# Designing a helical minibinder against a DUF4398 domain

How can a binder grip a helical surface made largely of small side chains and glutamates? Alanine, serine and valine offer little area to bury, while carboxylates are costly to strip of water unless they find a polar partner. This is the problem posed by our site on a DUF4398 domain-containing protein from Flavobacteriales.

Target sequence: MKKRNLFLGLTLISLVFASCKDENVANAEKTVDSYVAFVDSVVAIDSLEVRTNWSTIDASYQAKVGEAEVALENLKEKEAAQGKIDAGKAKYDAFKAQIEAELEAAAVDSTAVSTDSTAVAQ

Starting minibinder, 89 residues: GKVKELINEIIKYLKELEKLIEENPDDPVAEQIASIIEMIKQKLEKIKNDDDDDEETEKKLKKWLRIAKRLLKMYKSYLKEKKRKKSNQ

Here is the predicted structure of the unmutated complex.
């Protein structure tokens, strides 16, 4: 293996060392790991707080998983990263089903606030 | 060919997303989508510069097209819900 001439004095900052690495691969792995961390964070949030902000949280998730899916195409070992994305999807889908069931149950329990539901639906 | 058509179609959806994002500049979901738009644009530019026209490239572009369509549909729905909640306050 030859040493890289890019390590000359003009490259004393470690940016040249990063060029020995596939930067797209490192960024894609970081993006997939960020997606996994996002899912783990969301499922740990108190369900009342999640329900209050549900549309924003679910929209943020859809953006985050989309980002991970685009990044995935840069990976050489796509199957491992796809596995992480699939596990995150399964975890989030179960959580989403739970939150949406709680929202439905809350609507039933608050029939006196059906006017609030009617106003939102309008 | 087919690659050029796919790129143009993806750009169409990205431009529509950008228009909606500009109308909602302080929305954190908009910031996330803007990041994805830039990532897809960089990938499209590389494909255009390399003039790749093979089946693997078509598969990537079809996937990115599906993602762009899904994001646009989701973001429109999210914005409708946001407006509905605001008008009911």
């Amino acid at each position: 293996m030859k040493k890289r001439n890019l390590f000359l004095g003009l490259t004393l900052i470690s940016l040249v060392f990063a060029s020995c690495k596939d930067e797209n691969v490192a960024n894609a792995e970081k993006t997939v790991d960020s997606y996994v961390a996002f899912v783990d964070s969301v499922v740990a949030i108190d369900s009342l707080e999640v329900r209050t902000n549900w549309s924003t949280i679910d929209a943020s998730y859809q953006a985050k998983v989309g980002e991970a899916e685009v990044a995935l195409e840069n990976l050489k070992e796509k199957e491992a990263a796809q596995g992480k994305i699939d596990a995150g999807k399964a975890k989030y889908d179960a959580f989403k089903a739970q939150i949406e069931a709680e929202l439905e149950a809350a609507a039933v329990d608050s029939t006196a606030v059906s006017t609030d539901s009617t106003a939102v639906a309008q | 060919g087919k690659v050029k058509e796919l790129i143009n179609e993806i750009i169409k959806y990205l431009k529509e997303l950008e228009k909606l994002i500009e109308e909602n500049p302080d929305d954190p979901v908009a910031e996330q989508i803007a990041s994805i738009i830039e990532m897809i644009k960089q990938k499209l530019e590389k494909i255009k510069n390399d003039d790749d026209d093979d089946e693997e490239t078509e598969k990537k572009l079809k996937k990115w097209l599906r993602i762009a369509k899904r994001l646009l549909k989701m973001y429109k729905s999210y914005l409708k819900e946001k407006k509905r909640k605001k008008s009911n306050q």

The site runs along the target from about Thr52 to Asn74, and the binder faces it with its second and third helices. Each mutant carries one edit to the current lead, the best design so far, and is compared with that lead. All structures and binding changes here are computed, not measured, and reflect how a predictive model rates each mutant's interface.

## The polar rim of helix 3

E81Y replaces a binder glutamate that only grazes the target's Ser55. The edit is predicted to impair binding. No reliable bound arrangement emerges for the mutant, and so slight an original contact does not explain the result.

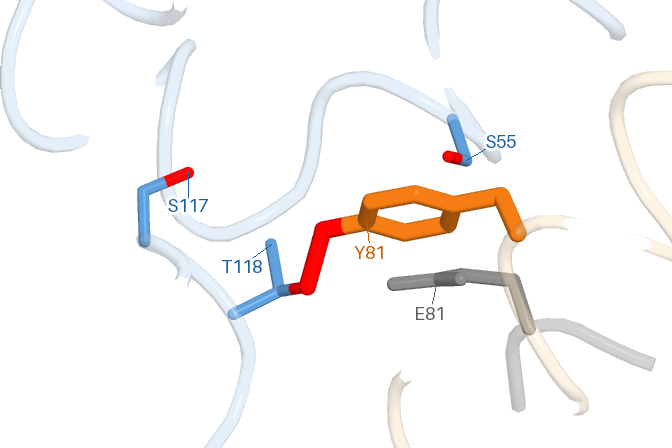
E81Y with target Ser55, Ser117 and Thr118; in all close-ups the old side chain is gray, the new one orange and the target's residues blue. Only one of the repeated predictions is pictured each time, with dashes for its possible hydrogen bonds; only those that persist from model to model count as bonds in the text.

Binder Lys63 forms a salt bridge with the target's Glu73, and K63D reverses its charge. This is predicted to be neutral, and the current lead stays. The aspartate sits close to the like charge of Glu73, apparently at little cost. Water may screen this pair, which would also make the original salt bridge worth less than it looks.

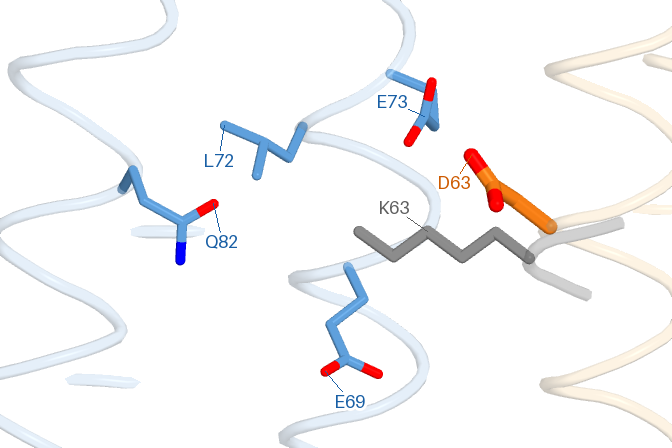
K63D with target Glu69, Leu72, Glu73 and Gln82.

## The middle of the site, around target Val70

I40A shortens a binder isoleucine that rests against the target's Val70. The mutant is expected to be a weaker binder, and its placement on the target becomes uncertain. Alanine probably cannot reach the valine, leaving a gap where nonpolar surface had been buried.

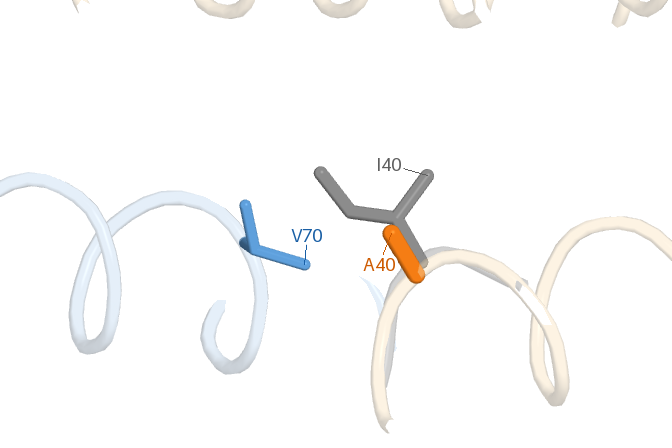
I40A, overlaid on the earlier pose, with target Val70.

One turn back on helix 2, Ile36 lies against the target's Ala63 and Glu67. Changing it to methionine, I36M, is expected to reduce affinity. The model no longer settles on a complex. Both residues are hydrophobic, so shape is the likely issue: isoleucine is compact and branched near the backbone, whereas methionine is long and flexible.

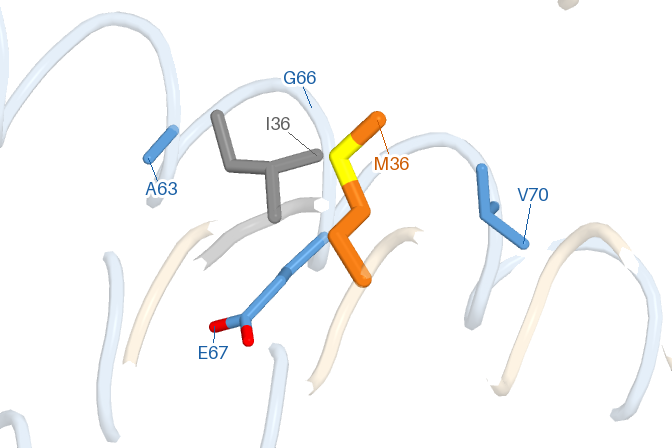
I36M with target Ala63, Gly66, Glu67 and Val70.

R70L removes the binder arginine that pairs with the target's Glu69. The result is a predicted loss, with no dependable structure for the complex. Leucine offers the carboxylate neither charge nor hydrogen bonds, which suggests that this salt bridge matters more than the one made by binder Lys63.

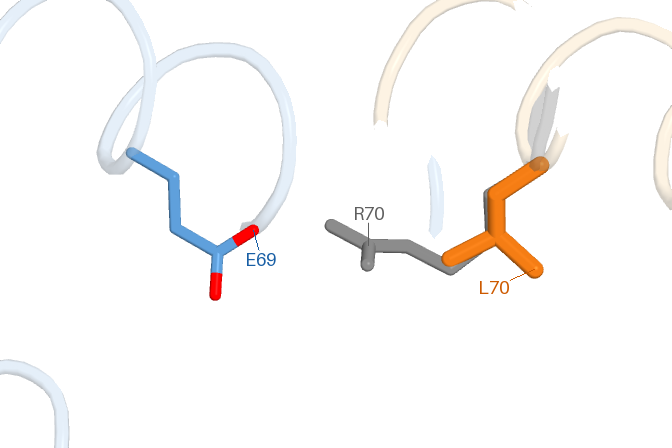
R70L, overlaid on the earlier pose, with target Glu69.

Binder Lys43 touches the target's Val70 and hydrogen-bonds to its Asn74. K43Q is predicted to improve binding, and the mutant becomes the current lead. Glutamine keeps the bond to Asn74 but gives up the Val70 contact, while binder Met39 gains a contact with target Val25. A neutral amide may suit the neighboring asparagine at a lower desolvation cost than a charged amine.

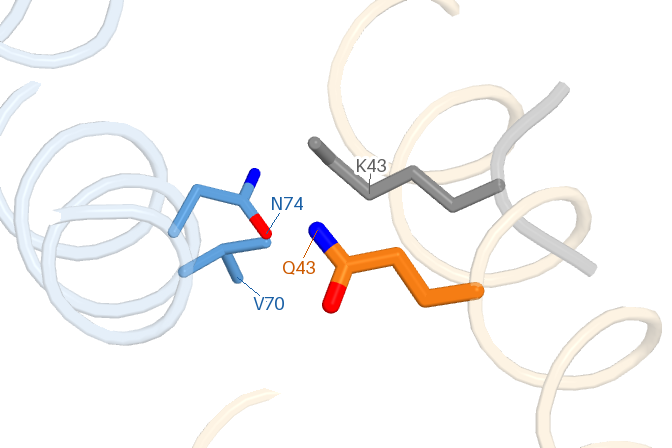
K43Q with target Val70 and Asn74.

K60Q makes the same substitution on binder helix 3, where Lys60 lies alongside the target's Glu73. Here the prediction is a large loss, and the binding mode is left unresolved. Lysine may contribute both its long aliphatic stem and a positive charge near an acidic patch. The same chemical change can evidently have opposite effects in different surroundings.

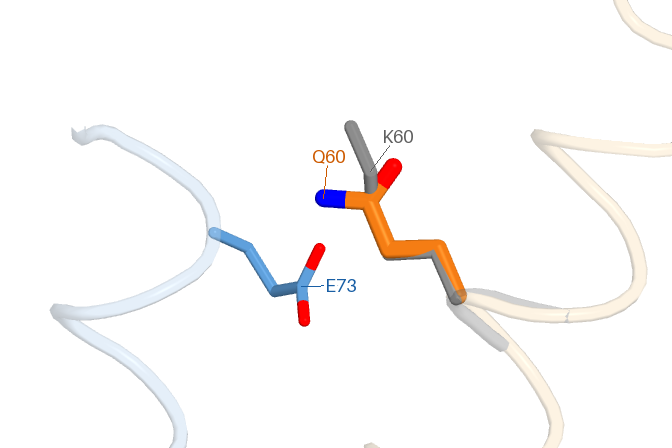
K60Q, overlaid on the earlier pose, with target Glu73.

## The surface around target Ala59 and Ala63

I36E puts a carboxylate in place of the binder isoleucine that touches target Ala63 and Glu67. It is predicted to be strongly deleterious. No trustworthy complex is obtained, but a glutamate here would presumably lose the close nonpolar fit and bring negative charge up against Glu67.

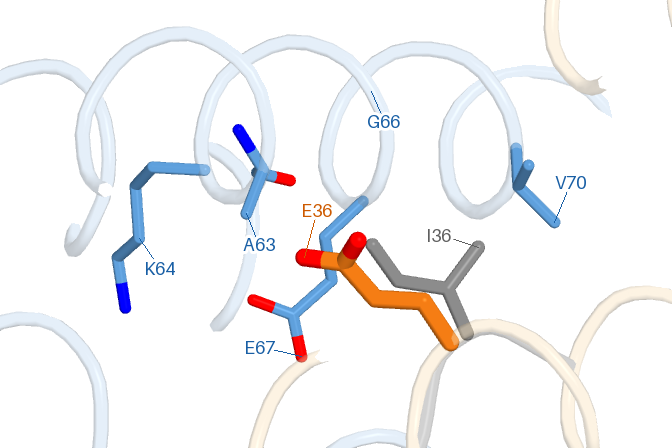
I36E, overlaid on the earlier pose, with target Ala63, Lys64, Gly66, Glu67 and Val70.

In the current lead, binder Gln32 contacts the target's Cys20, Ser60 and Ala63, and hydrogen-bonds to both the side chain and backbone of Ser60. Q32I, which removes the amide, is expected to enhance affinity greatly and is carried forward.

Isoleucine sits against target Ser60, Ala63 and Lys64. Elsewhere, binder Gln43 settles against Asn74, and binder Met39 loses its contacts with Val25 and Glu67. The likely lesson is that burying the alanine and the lysine's stem is worth more than the old hydrogen bonds, for which water competes.

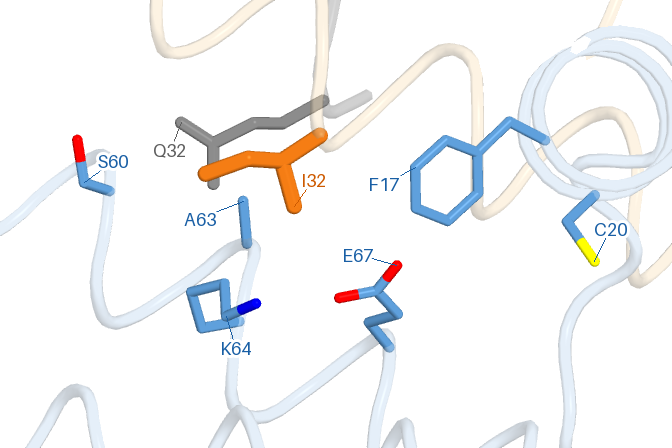
Q32I with target Phe17, Cys20, Ser60, Ala63, Lys64 and Glu67.

V29W enlarges the binder valine that meets the target's Ala59. The mutant is expected to be a much weaker binder, and it cannot be placed with confidence. A valine touching an alanine implies that the helices pass close together, probably too close for an indole ring.

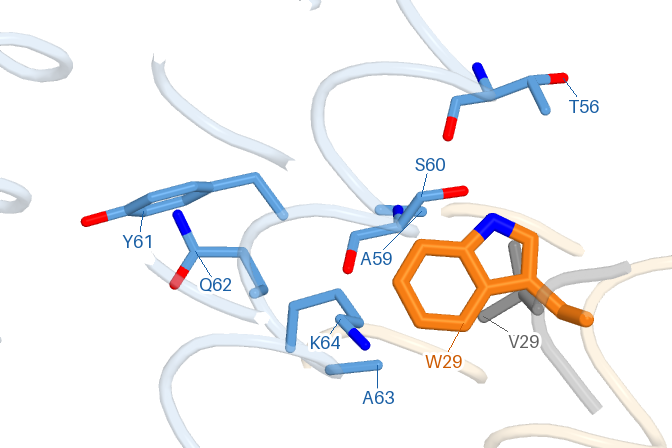
V29W, overlaid on the earlier pose, with target Thr56, Ala59, Ser60 and Ala63 among the residues drawn.

Binder Leu71 only brushes the target's Gln62 and Ala63. With its isomer in place, L71I, affinity is expected to stay about the same, and the edit is not kept. Isoleucine makes the same faint contacts, and binder Met39 regains target Glu67. Position 71 seems too peripheral for this change in branching to matter.

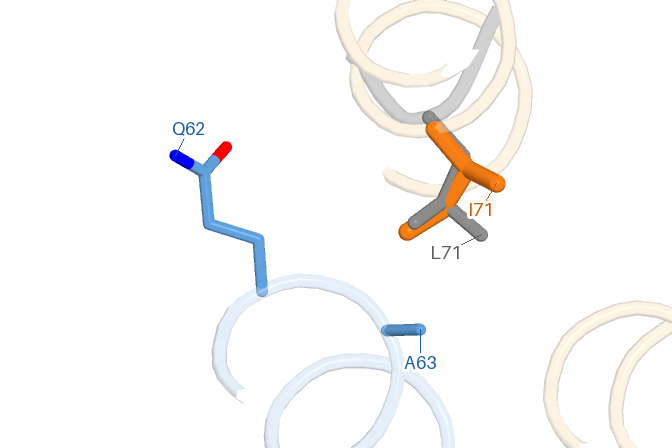
L71I with target Gln62 and Ala63.

I36W puts the largest side chain where binder Ile36 meets target Ala63 and Glu67. Binding is predicted to suffer severely, and no clear docking remains. Tryptophan probably crowds the target helix. Taken with methionine and glutamate, it suggests that this position needs a compact shape as well as nonpolar character.

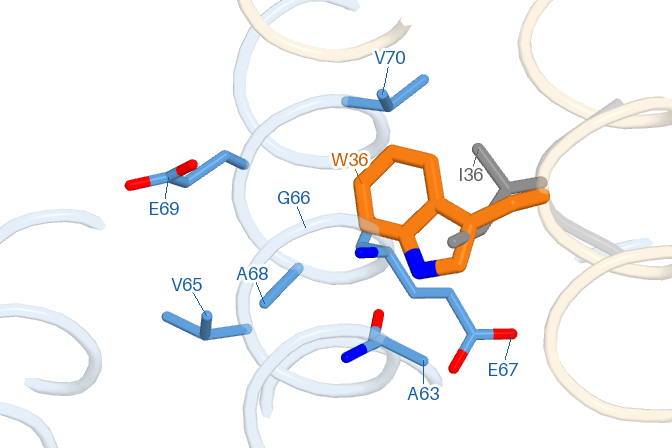
I36W, overlaid on the earlier pose, with target Ala63, Gly66, Glu67 and Val70 among the residues drawn.

Binder Ile32 now covers the target's Ser60, Ala63 and Lys64. Swapping it for lysine, I32K, gives a large predicted loss, with the complex poorly defined. Although target Glu67 is nearby, the new charge would also approach target Lys64, and the branched nonpolar contact would be gone.

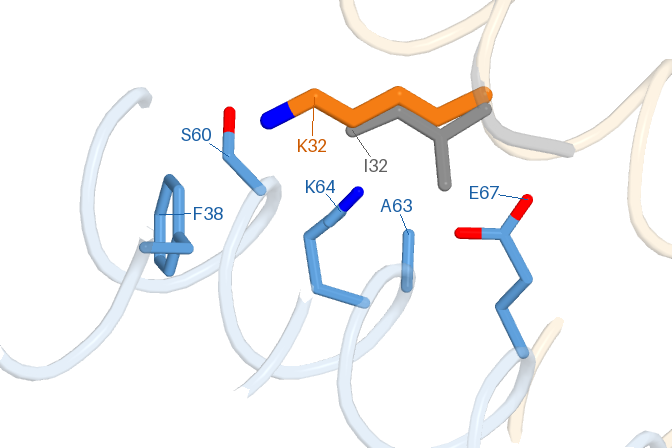
I32K, overlaid on the earlier pose, with target Phe38, Ser60, Ala63, Lys64 and Glu67.

V29Y places a phenol ring where binder Val29 touches target Ala59. This edit is expected to reduce affinity sharply, and the model finds no convincing way to seat the mutant. As with tryptophan, the simplest reading is a lack of room, which a hydroxyl group cannot remedy.

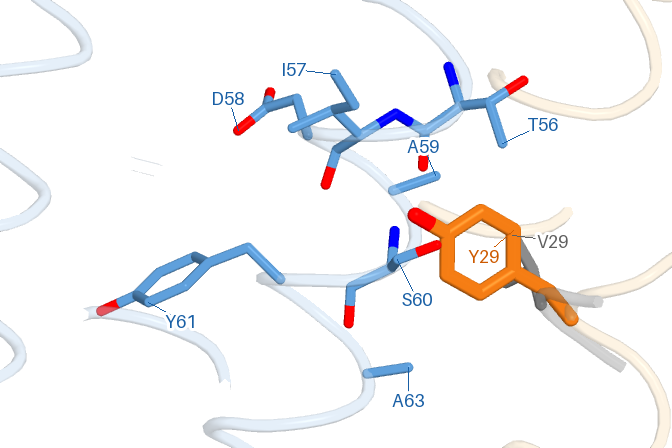
V29Y, overlaid on the earlier pose, with target Thr56, Ala59, Ser60 and Ala63 among the residues drawn.

## Along the face of helix 3

Binder Tyr78 spreads across the target's Ser55, Thr56 and Ala59. Y78H, which keeps an aromatic ring, is predicted to impair binding substantially. The mutant's position on the target is uncertain. Histidine is smaller and more polar, and probably covers these short side chains less well than tyrosine does.

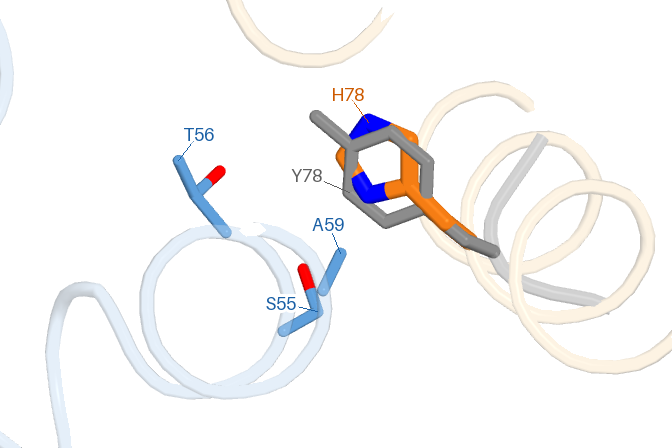
Y78H with target Ser55, Thr56 and Ala59.

K60A trims the binder lysine lying beside target Glu73 to a methyl group. A loss is predicted, though a smaller one than for glutamine. Alanine hardly reaches Glu73, while binder Met39 picks up target Glu67. Both replacements point to a role for lysine's length or charge. The contacts do not explain why alanine fares better, although its high helix propensity might help.

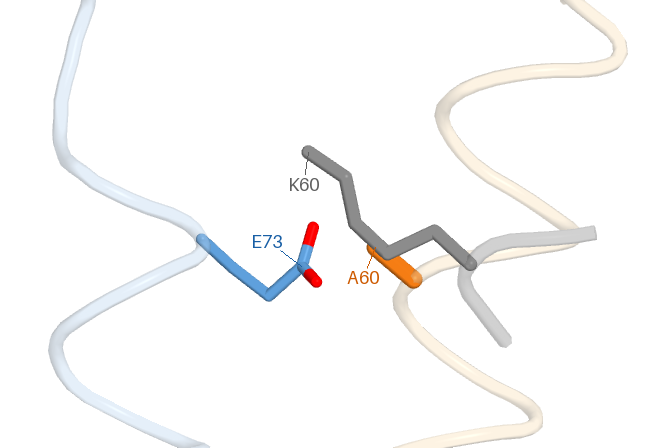
K60A with target Glu73.

Binder Met74 nestles against the target's Ala59, Gln62 and Ala63. Arginine in its place, M74R, is predicted to be highly deleterious, and no credible complex results. The bulky, charged guanidinium group would likely have to shed water in a spot lined by methyl groups and a neutral amide.

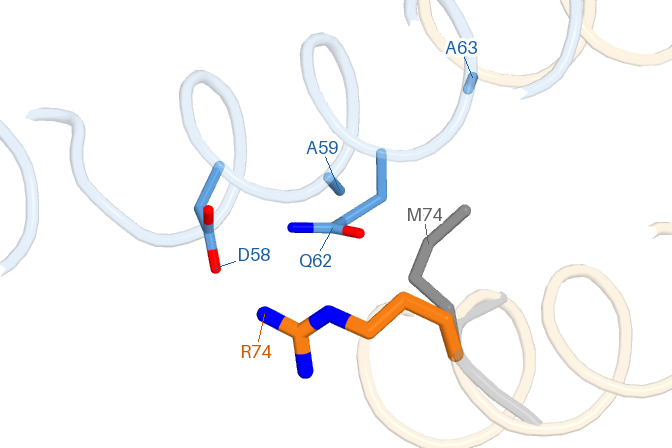
M74R, overlaid on the earlier pose, with target Asp58, Ala59, Gln62 and Ala63.

## Binder side chains at either end of the central patch

I32M exchanges one hydrophobic residue for another where binder Ile32 contacts target Ser60, Ala63 and Lys64. The mutant is expected to bind more weakly. Methionine reaches the same target residues, but contacts disappear further along helix 2: binder Ser35 loses its hydrogen bond to Glu67, Met39 leaves Ala71, and Gln43 no longer rests against Asn74.

Isoleucine has now outperformed glutamine, lysine and methionine here, all of them longer and more flexible. Its stiff, branched shape may help seat the whole helix.

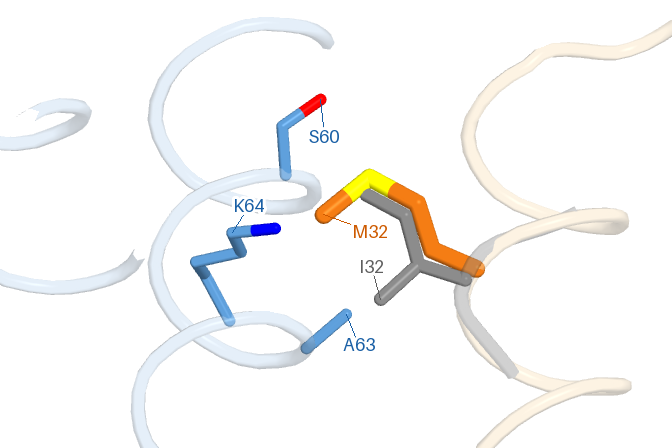
I32M with target Ser60, Ala63 and Lys64, the earlier binder overlaid on the new pose.

Binder Trp64 leans on the target's Val70 and Glu73, and W64F reduces it to a single ring. This is a predicted gain, and the edit is kept.

Phenylalanine contacts the same residues. Binder Lys63 now touches target Glu69 and hydrogen-bonds to its backbone, and binder Met39 recovers Glu67, while Gln43 loses its close contact with Asn74. The smaller ring may let helix 3 settle closer while still covering the valine.

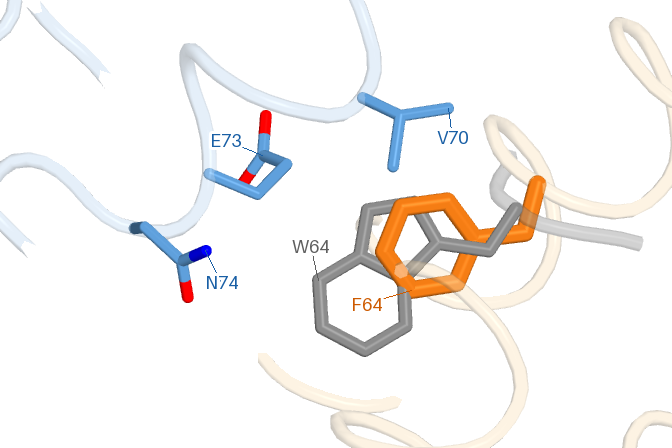
W64F with target Val70, Glu73 and Asn74.

## The assembled interface

The best design overall carries K43Q, Q32I and W64F. It is expected to be a much stronger binder than the starting design, and its interface is modelled with confidence.

Final sequence: GKVKELINEIIKYLKELEKLIEENPDDPVAEIIASIIEMIKQQLEKIKNDDDDDEETEKKLKKFLRIAKRLLKMYKSYLKEKKRKKSNQ

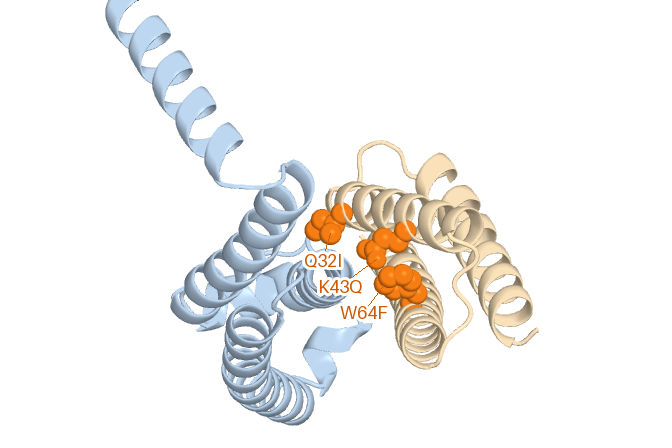
The final complex, with the target pale blue, the binder pale orange and the side chains that differ from the start shown as orange spheres.

## What this target wants from a binder

The predictions favor a closely fitted nonpolar strip over the target's Ala59, Ala63 and Val70. On binder helix 2, that means compact, branched side chains: valine at 29 and isoleucine at 32, 36 and 40. On helix 3, they favor phenylalanine over tryptophan at 64, methionine over arginine at 74, and tyrosine over histidine at 78. Binder Met39 and Ile67 also line the interface, but no edit tests them.

At the rim, the predictions favor binder Arg70 opposite target Glu69 and binder Lys60 beside target Glu73. They prefer neutral glutamine to lysine at binder position 43, which in the final model hydrogen-bonds to the backbone of target Val70. Binder positions 63 and 71 each tolerate the one substitution tried.

The changes to avoid, by these predictions, are large rings at binder positions 29, 36 and 81, charges at 32, 36 and 74, flexible methionine at 32 and 36, and truncation at 40 or 60. Across the middle of this site, matching shape appears to count for more than adding bulk or preserving every hydrogen bond.